# Substitutions in a minibinder against a SnoaL-like protein

A site that mixes oily and charged groups poses a double problem: a binder has to cover the hydrophobic surface without stripping water from polar groups and leaving them unpaired. The target here, a SnoaL-like domain-containing protein from Actinoplanes, offered such a site, with aromatic and aliphatic side chains alongside arginines and acidic residues. All structures and binding outcomes below were computed, not measured.

Target sequence: MNGELAVVEEWLTAINSGDGARVESLSHEEVEIVGPRGRGRAPRAILSEWLGRSGFSSDPVRWFCGGDGRVVVEQQARWTDPATGAAQDSFRIGSFFRVTGGRVAAYERFDAGVAAALTAAGLDPERDEATR

Starting minibinder, 85 residues: MSEEEKKAEELLKEFIEEAEEKGENLADVAYKYMIELLKEEGVEELKDEVKEIFYGKYDPFGNSRKTVKELIKEVLELIEELKNQ

Structure prediction before any mutation:
Amino acid sequence: MNGELAVVEEWLTAINSGDGARVESLSHEEVEIVGPRGRGRAPRAILSEWLGRSGFSSDPVRWFCGGDGRVVVEQQARWTDPATGAAQDSFRIGSFFRVTGGRVAAYERFDAGVAAALTAAGLDPERDEATR
Amino acid sequence: MSEEEKKAEELLKEFIEEAEEKGENLADVAYKYMIELLKEEGVEELKDEVKEIFYGKYDPFGNSRKTVKELIKEVLELIEELKNQ
């Protein structure tokens, strides 16, 4: 159980430290990135490329786990301007991860919040909350 | 704050609630609404431009609530500009 949570925790820590190589090593060679027009499998290098331009970071707040590789994390997200370092935006989001073989296979961010992520994952916030 | 910005902020609140209920991406919820709005306003010729506004400028997983609000505002401004020609 804690293996999938540990993978996602390390993945998010790597995002926060700007460590694109570590993000890639914790991801499948191809990952499913879910979005409206960029949906589908992409090489994991897309994650480090995104990290280099995004200014995104986050602090996990609550964790949810289905026991079958589904992990949802509620996070306080922050964006900074990558050119200047100036703070840009901050709010609560949810993220839905699918972990297989000890690596992130799929990732979708729900900027509306964790309720959207839990609904997408089919997880129950009262039953499936995990301790980290 | 402009009238379009006020409306975008009001719509964003509704879109957040819908996205939470349906488990959908916020930008997707907003986009679907904007496409329906083009029909209601009789300006469906704007479909491709609205798609470009939502998905041609931004990384699919880089959208934030602030970014989605600005996309909504931009579409509302585009609709108003076309109707005033």

Each trial made one substitution in the incumbent, the best binder up to that point, and was compared with it.

## Trial 1: S64G

Binder S64, in helix 4, hydrogen-bonded to target D89 and rested against target F91. Replacing it with glycine was predicted to impair binding severely, and the variant could not be placed with confidence. In this arrangement, the serine's contacts may have been needed to hold the binder in position.

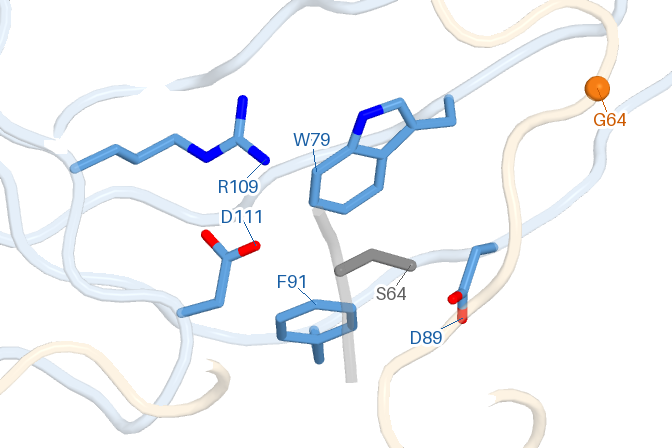
S64G near target D89 and F91, with the variant laid onto the earlier pose; in the close-ups the old side chain is gray, the new one orange and target residues blue. The close-ups each come from a single predicted structure, whose polar contacts are dashed; the text goes by what most predictions agree on, which may be fewer bonds.

## Trial 2: F61P

The binder's loop residue F61 lay against target I33 and W50, and its backbone hydrogen-bonded to target R109. With proline, predicted affinity fell sharply and no reliable pose emerged. Proline lacks both an aromatic ring and a backbone NH, and it restricts loop geometry, any of which could have mattered.

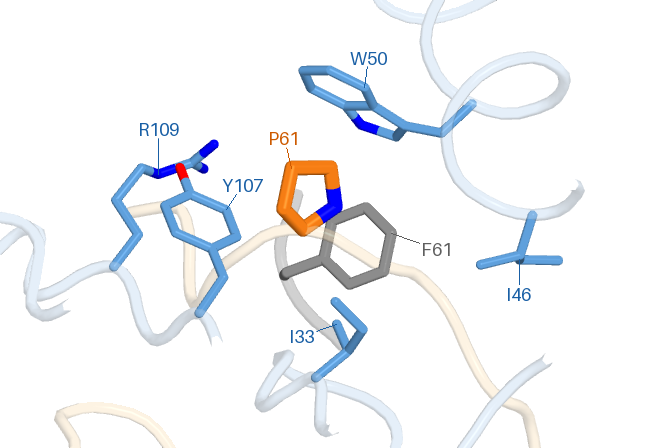
F61P with target I33, W50 and R109.

## Trial 3: Y55L

Y55, in the binder's helix 3, only grazed target R37. Leucine in its place was predicted to destabilize the complex, and the binding mode became uncertain. So faint a contact did not explain the loss.

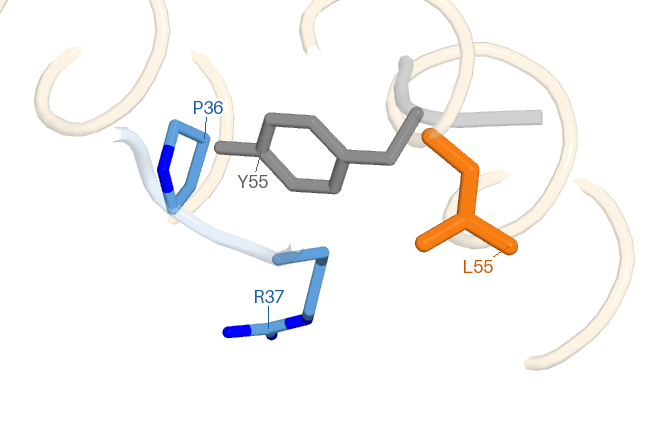
Y55L near target P36 and R37, with the variant laid onto the earlier pose.

## Trial 4: N63G

Binder N63 sat in the loop, in marginal contact with target R109. The glycine variant was inferior by the score and lacked a dependable pose. Little direct contact was at stake, so added loop flexibility was one possible cause.

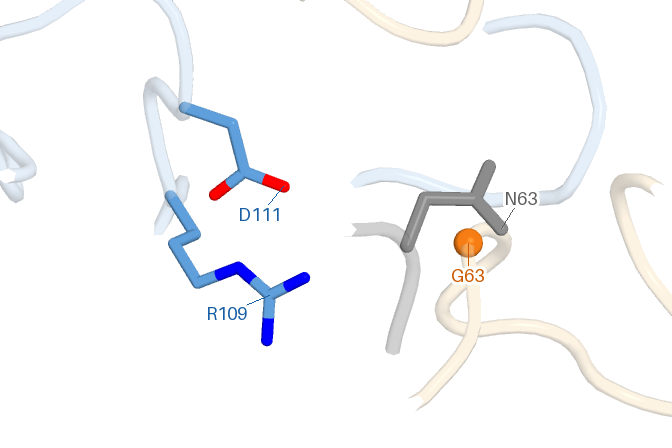
N63G with target R109 and D111.

## Trial 5: E20D

E20, on the binder's helix 1, leaned on target A112 and A115. Shortening it to aspartate was predicted to be deleterious, and the model settled on no clear placement. Because the charge was retained, the missing methylene may have mattered for reaching the two alanines. Aspartate is also less suited to helices.

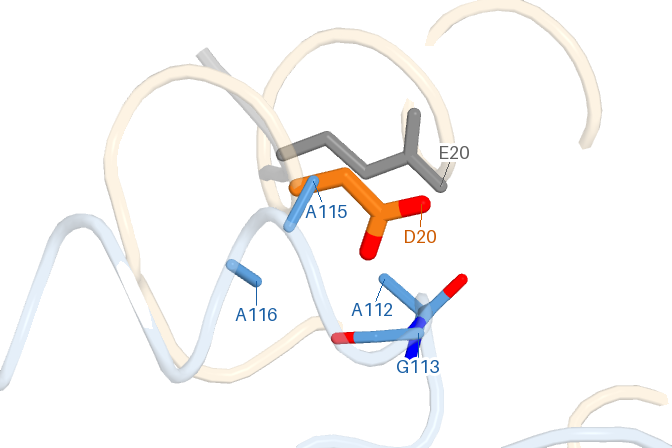
E20D near target A112 and A115, with the variant laid onto the earlier pose.

## Trial 6: D59K

Binder D59 formed a salt bridge from the loop to target R53. Reversing its charge with lysine was predicted to destabilize the complex greatly. No trustworthy pose remained, probably because an attractive ion pair had been exchanged for two neighboring positive charges.

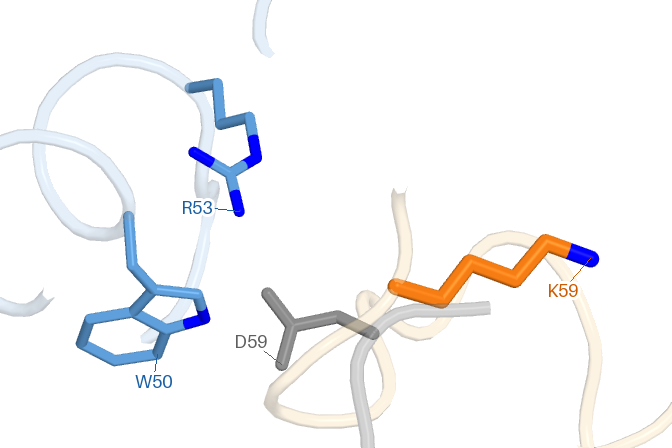
D59K with target W50 and R53.

## Trial 7: F61D

This trial put aspartate in place of binder F61, the ring that met target I33 and W50. Predicted affinity fell, leaving the binder's position unresolved. A carboxylate is costly to dehydrate and probably made a poor partner for these nonpolar side chains. As with proline, the aromatic surface was gone.

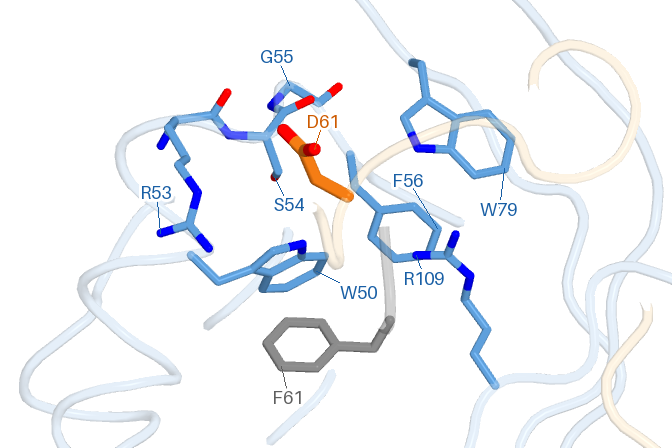
F61D near target W50, F56 and R109, with the variant laid onto the earlier pose.

## Trial 8: Y58P

Y58, in the binder's loop, had no persistent contact with the target. Proline here was predicted to improve binding, and the variant became the incumbent.

P58 packed against target I46, and its backbone hydrogen-bonded to target W50. Binder F54 gained a backbone-to-backbone hydrogen bond with target G38, and binder N63 came to rest on target F91. Other loop contacts shifted too, with binder F61 now lying among a cluster of hydrophobic target side chains. Proline's restricted backbone may have favored a loop shape that fitted the site better.

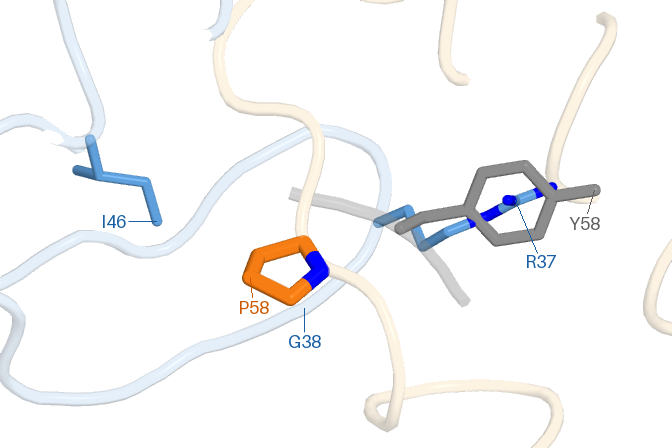
Y58P with target R37, G38 and I46, with the old binder laid onto the new pose.

## Trial 9: S64R

In the new incumbent, binder S64 contacted target P36 and D111, hydrogen-bonding to D111 through both side chain and backbone. Arginine was predicted to be strongly deleterious and gave no credible pose. Although its charge could in principle have paired with D111, it was probably too large for the space.

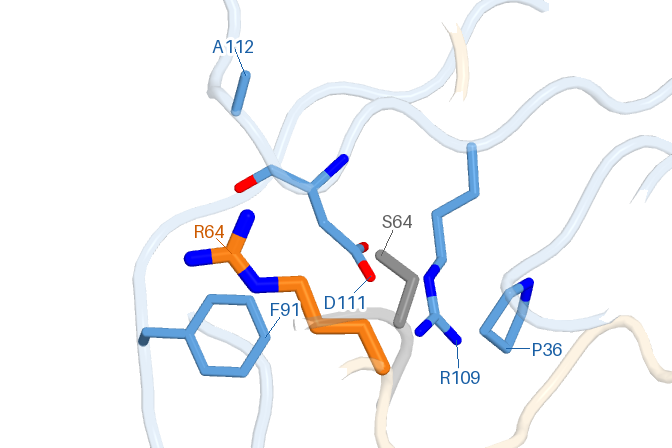
S64R with target P36, F91, R109 and D111.

## Trial 10: E24Y

Binder E24, a loop residue, brushed target F110 and A116. The tyrosine variant was far inferior by the score, and its placement was uncertain. The sparse original contacts offered no explanation, but an aromatic neighbor on the target was evidently not enough to make a ring favorable.

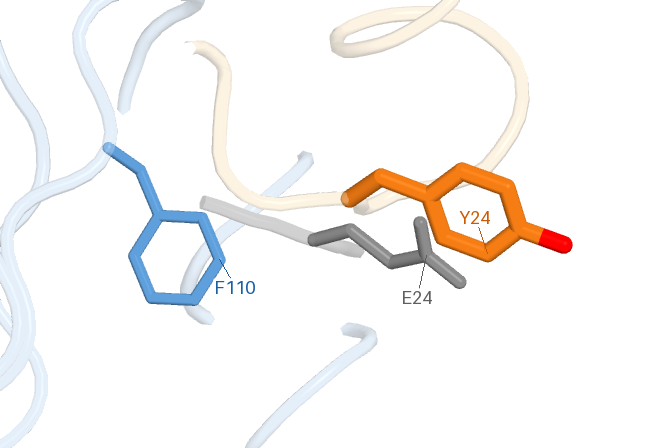
E24Y with target F110.

## Trial 11: G62Y

The backbone of binder G62 hydrogen-bonded to target R109. Adding a tyrosine side chain was predicted to impair binding.

Y62 kept that bond, packed against target P36 and R37, and hydrogen-bonded to the R37 backbone. Binder P58 and L71 also gained contacts, with target R39 and R37 respectively. However, binder I16 left target A112, while binder N25 lost both target V34 and its bond to the R109 backbone. The ring seemed to have shifted the binder, winning local contacts at the expense of others.

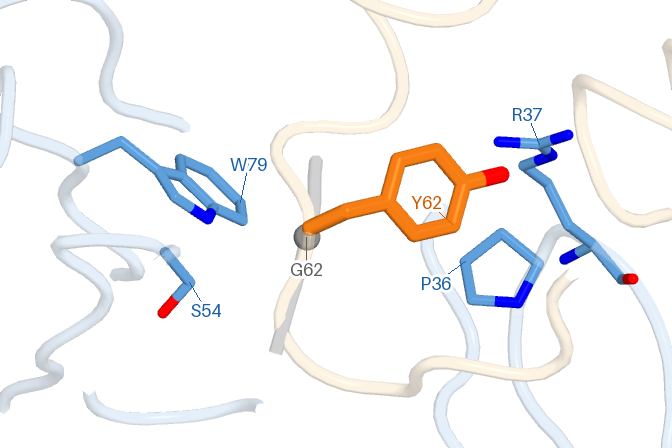
G62Y with target P36, R37, S54 and W79.

## Trial 12: F61V

Binder F61 was by now surrounded by target W11, I15, L47, W50, L51, F56 and Y107, with backbone hydrogen bonds to target S54 and W79. On substitution with valine, predicted affinity dropped steeply.

V61 touched only target W50, S54 and F56, and kept the backbone bond to W79. Hydrophobicity alone therefore appeared insufficient, since the short, branched side chain could not reach the rest of the pocket.

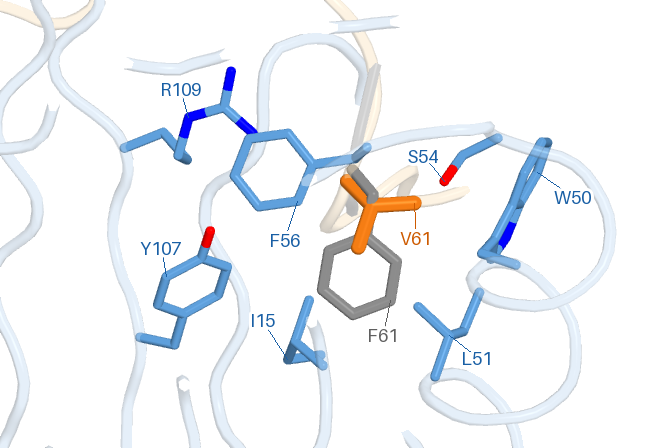
F61V with target I15, W50, L51, F56 and Y107.

## Trial 13: I16A

I16, on the binder's helix 1, packed against target A112. Trimming it to alanine was predicted to destabilize the complex. A16 hardly reached A112, and binder R65 lost its hydrogen bond to the target D111 backbone, although binder L71 picked up target R37. The larger side chain probably helped seat this helix.

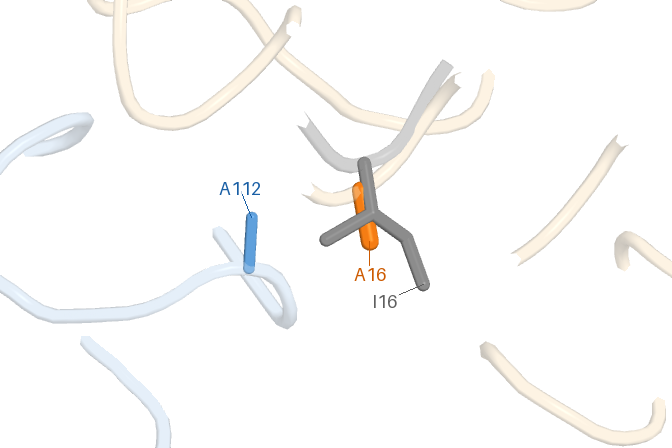
I16A with target A112.

## Trial 14: N63I

Binder N63 now lay against target W79 and F91 and hydrogen-bonded to target D89. Isoleucine was predicted to impair binding markedly.

I63 touched W79 and D89 but lost the hydrogen bond and the F91 contact. Binder F61 also slipped off target Y107, while binder L71 gained target R37. Asparagine probably suited this spot because it could lie against the rings and still satisfy the carboxylate.

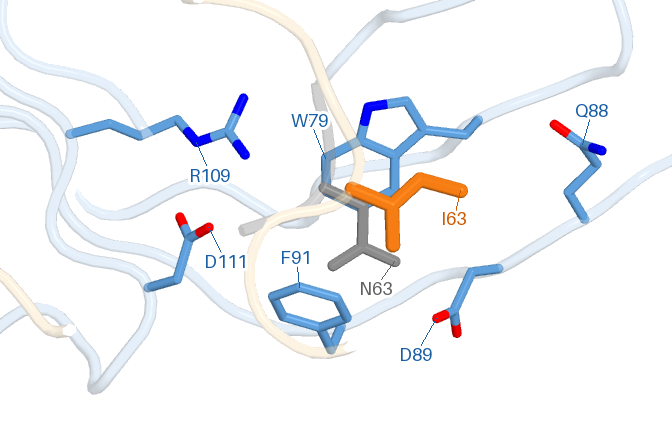
N63I with target W79, D89 and F91.

## Trial 15: R65L

R65, in the binder's helix 4, packed against target F91 and hydrogen-bonded to the target D111 backbone. Leucine was predicted to be beneficial and was carried forward alongside P58.

L65 gave up the hydrogen bond but kept the F91 contact, perhaps covering the ring with a smaller cost in dehydration and flexibility. Binder L71 gained target R37, but that had also happened in unfavorable variants and was unlikely to explain the gain alone.

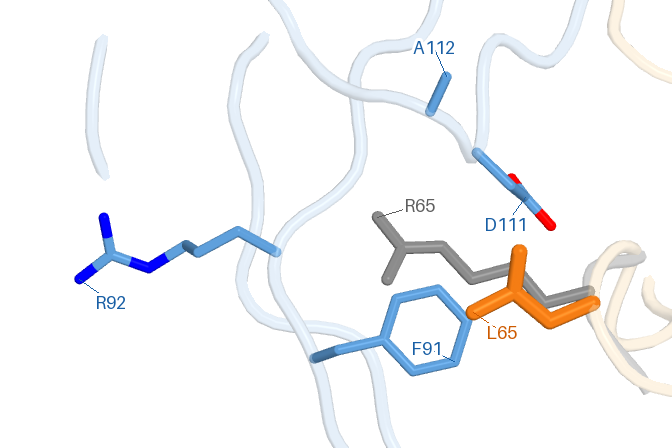
R65L with target F91, R92, D111 and A112.

## Trial 16: K57F

The binder's loop residue K57 made only glancing contact with target R37 and G38. Phenylalanine was predicted to be neutral, so the incumbent kept its lysine. F57 merely skimmed R37, suggesting that the ring found no surface to cover.

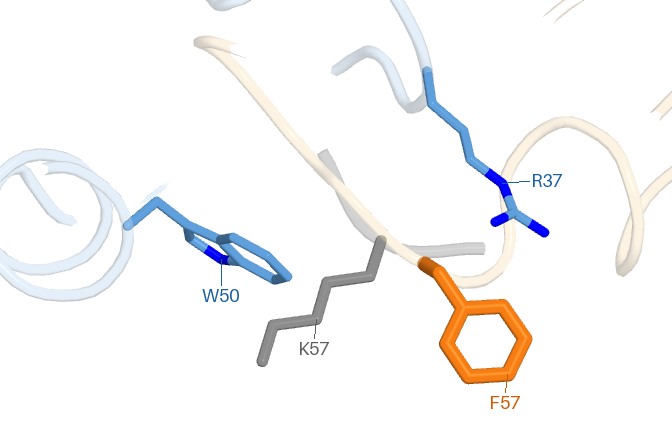
K57F with target R37 and W50.

## Trial 17: S64G

The substitution from trial 1 was now made in a binder carrying P58 and L65, where S64 contacted target P36 and hydrogen-bonded to target D111. Predicted affinity rose greatly, and the variant took over as incumbent.

G64 only lightly touched target P36, W79, F91, R109 and D111, so its own contacts did not account for the gain. Removing the side chain may have relieved crowding or freed the backbone, letting neighboring residues settle. The reversal from trial 1 suggested that serine was useful in the starting arrangement but a hindrance in this one. The trials did not separate the roles of P58 and L65 in that switch.

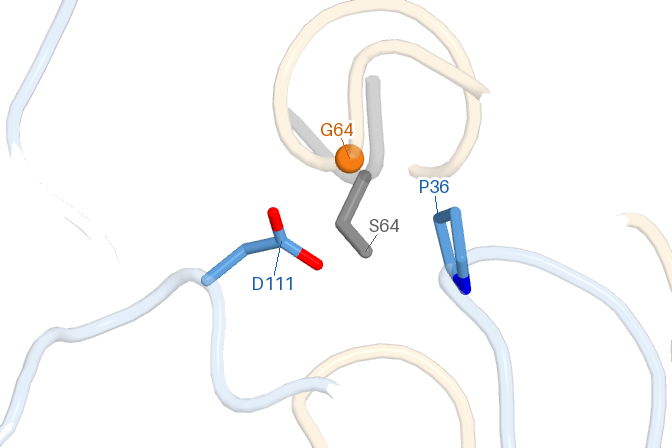
S64G with target P36 and D111.

## Trial 18: G64I

Binder G64, in light contact with target P36, W79, F91, R109 and D111, was replaced by isoleucine. This was predicted to destabilize the complex severely. I64 packed against F91 and D111, but binder N63 lost its own contact with F91. As with arginine, bulk seemed to be the problem, here displacing a neighbor and putting hydrocarbon beside a carboxylate.

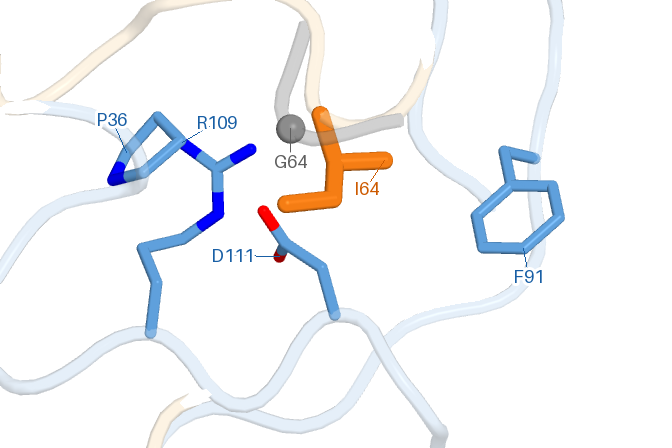
G64I with target P36, F91, R109 and D111.

## The final design

The best design overall came from trial 17 and carried Y58P, R65L and S64G. It was far superior to the start by the score, and its interface was predicted with confidence.

Final sequence: MSEEEKKAEELLKEFIEEAEEKGENLADVAYKYMIELLKEEGVEELKDEVKEIFYGKPDPFGNGLKTVKELIKEVLELIEELKNQ

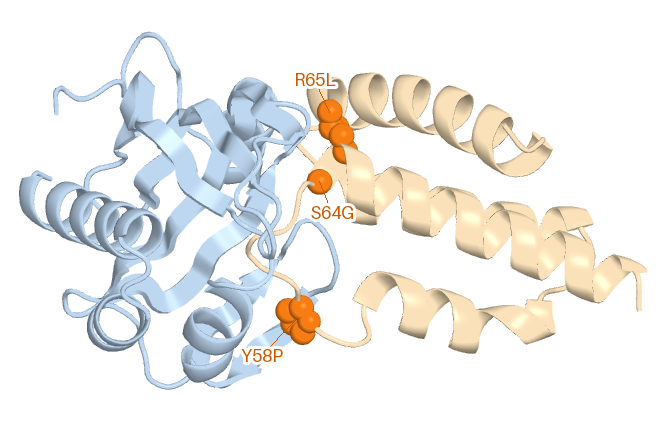
The whole final complex, with the target pale blue, the binder pale orange and the side chains that differ from the start as orange spheres.

## What the predictions favored at this site

The interface centered on the binder's loop between helices 3 and 4. The predictions favored a large aromatic residue at 61, where phenylalanine filled the pocket of target W11, I15, L47, W50, L51, F56 and Y107. Around it they favored proline at 58 against target I33, R39 and I46, glycine at 62 with its backbone bonded to target R109, and asparagine at 63 to pair with target D89. Leucine was preferred at 65 against target F91, and glycine at 64, though only once P58 and L65 were present. Away from the loop, isoleucine at 16 was favored for reaching target A112.

Other contacts in the final model were less well tested. Binder N25 hydrogen-bonded to the target G35 and R109 backbone, D28 paired with target R39, and P60 packed against target L47, W50 and Y107, but none was varied. Binder K57 paired with target E49, a contact absent when that position was tried. Binder I53, F54, Y55, D59, T67 and L71 lined the target's R37 to R39 stretch.

The predictions disfavored small or charged residues at 61, bulk at 62 or 64, loss of the amide at 63, a shortened side chain at 16 and tyrosine at 24. In the starting arrangement, they also disfavored lysine at 59, aspartate at 20 and leucine at 55. Overall, they favored a closely fitting loop with one buried ring and compact neighbors over larger side chains that added contacts but displaced existing ones.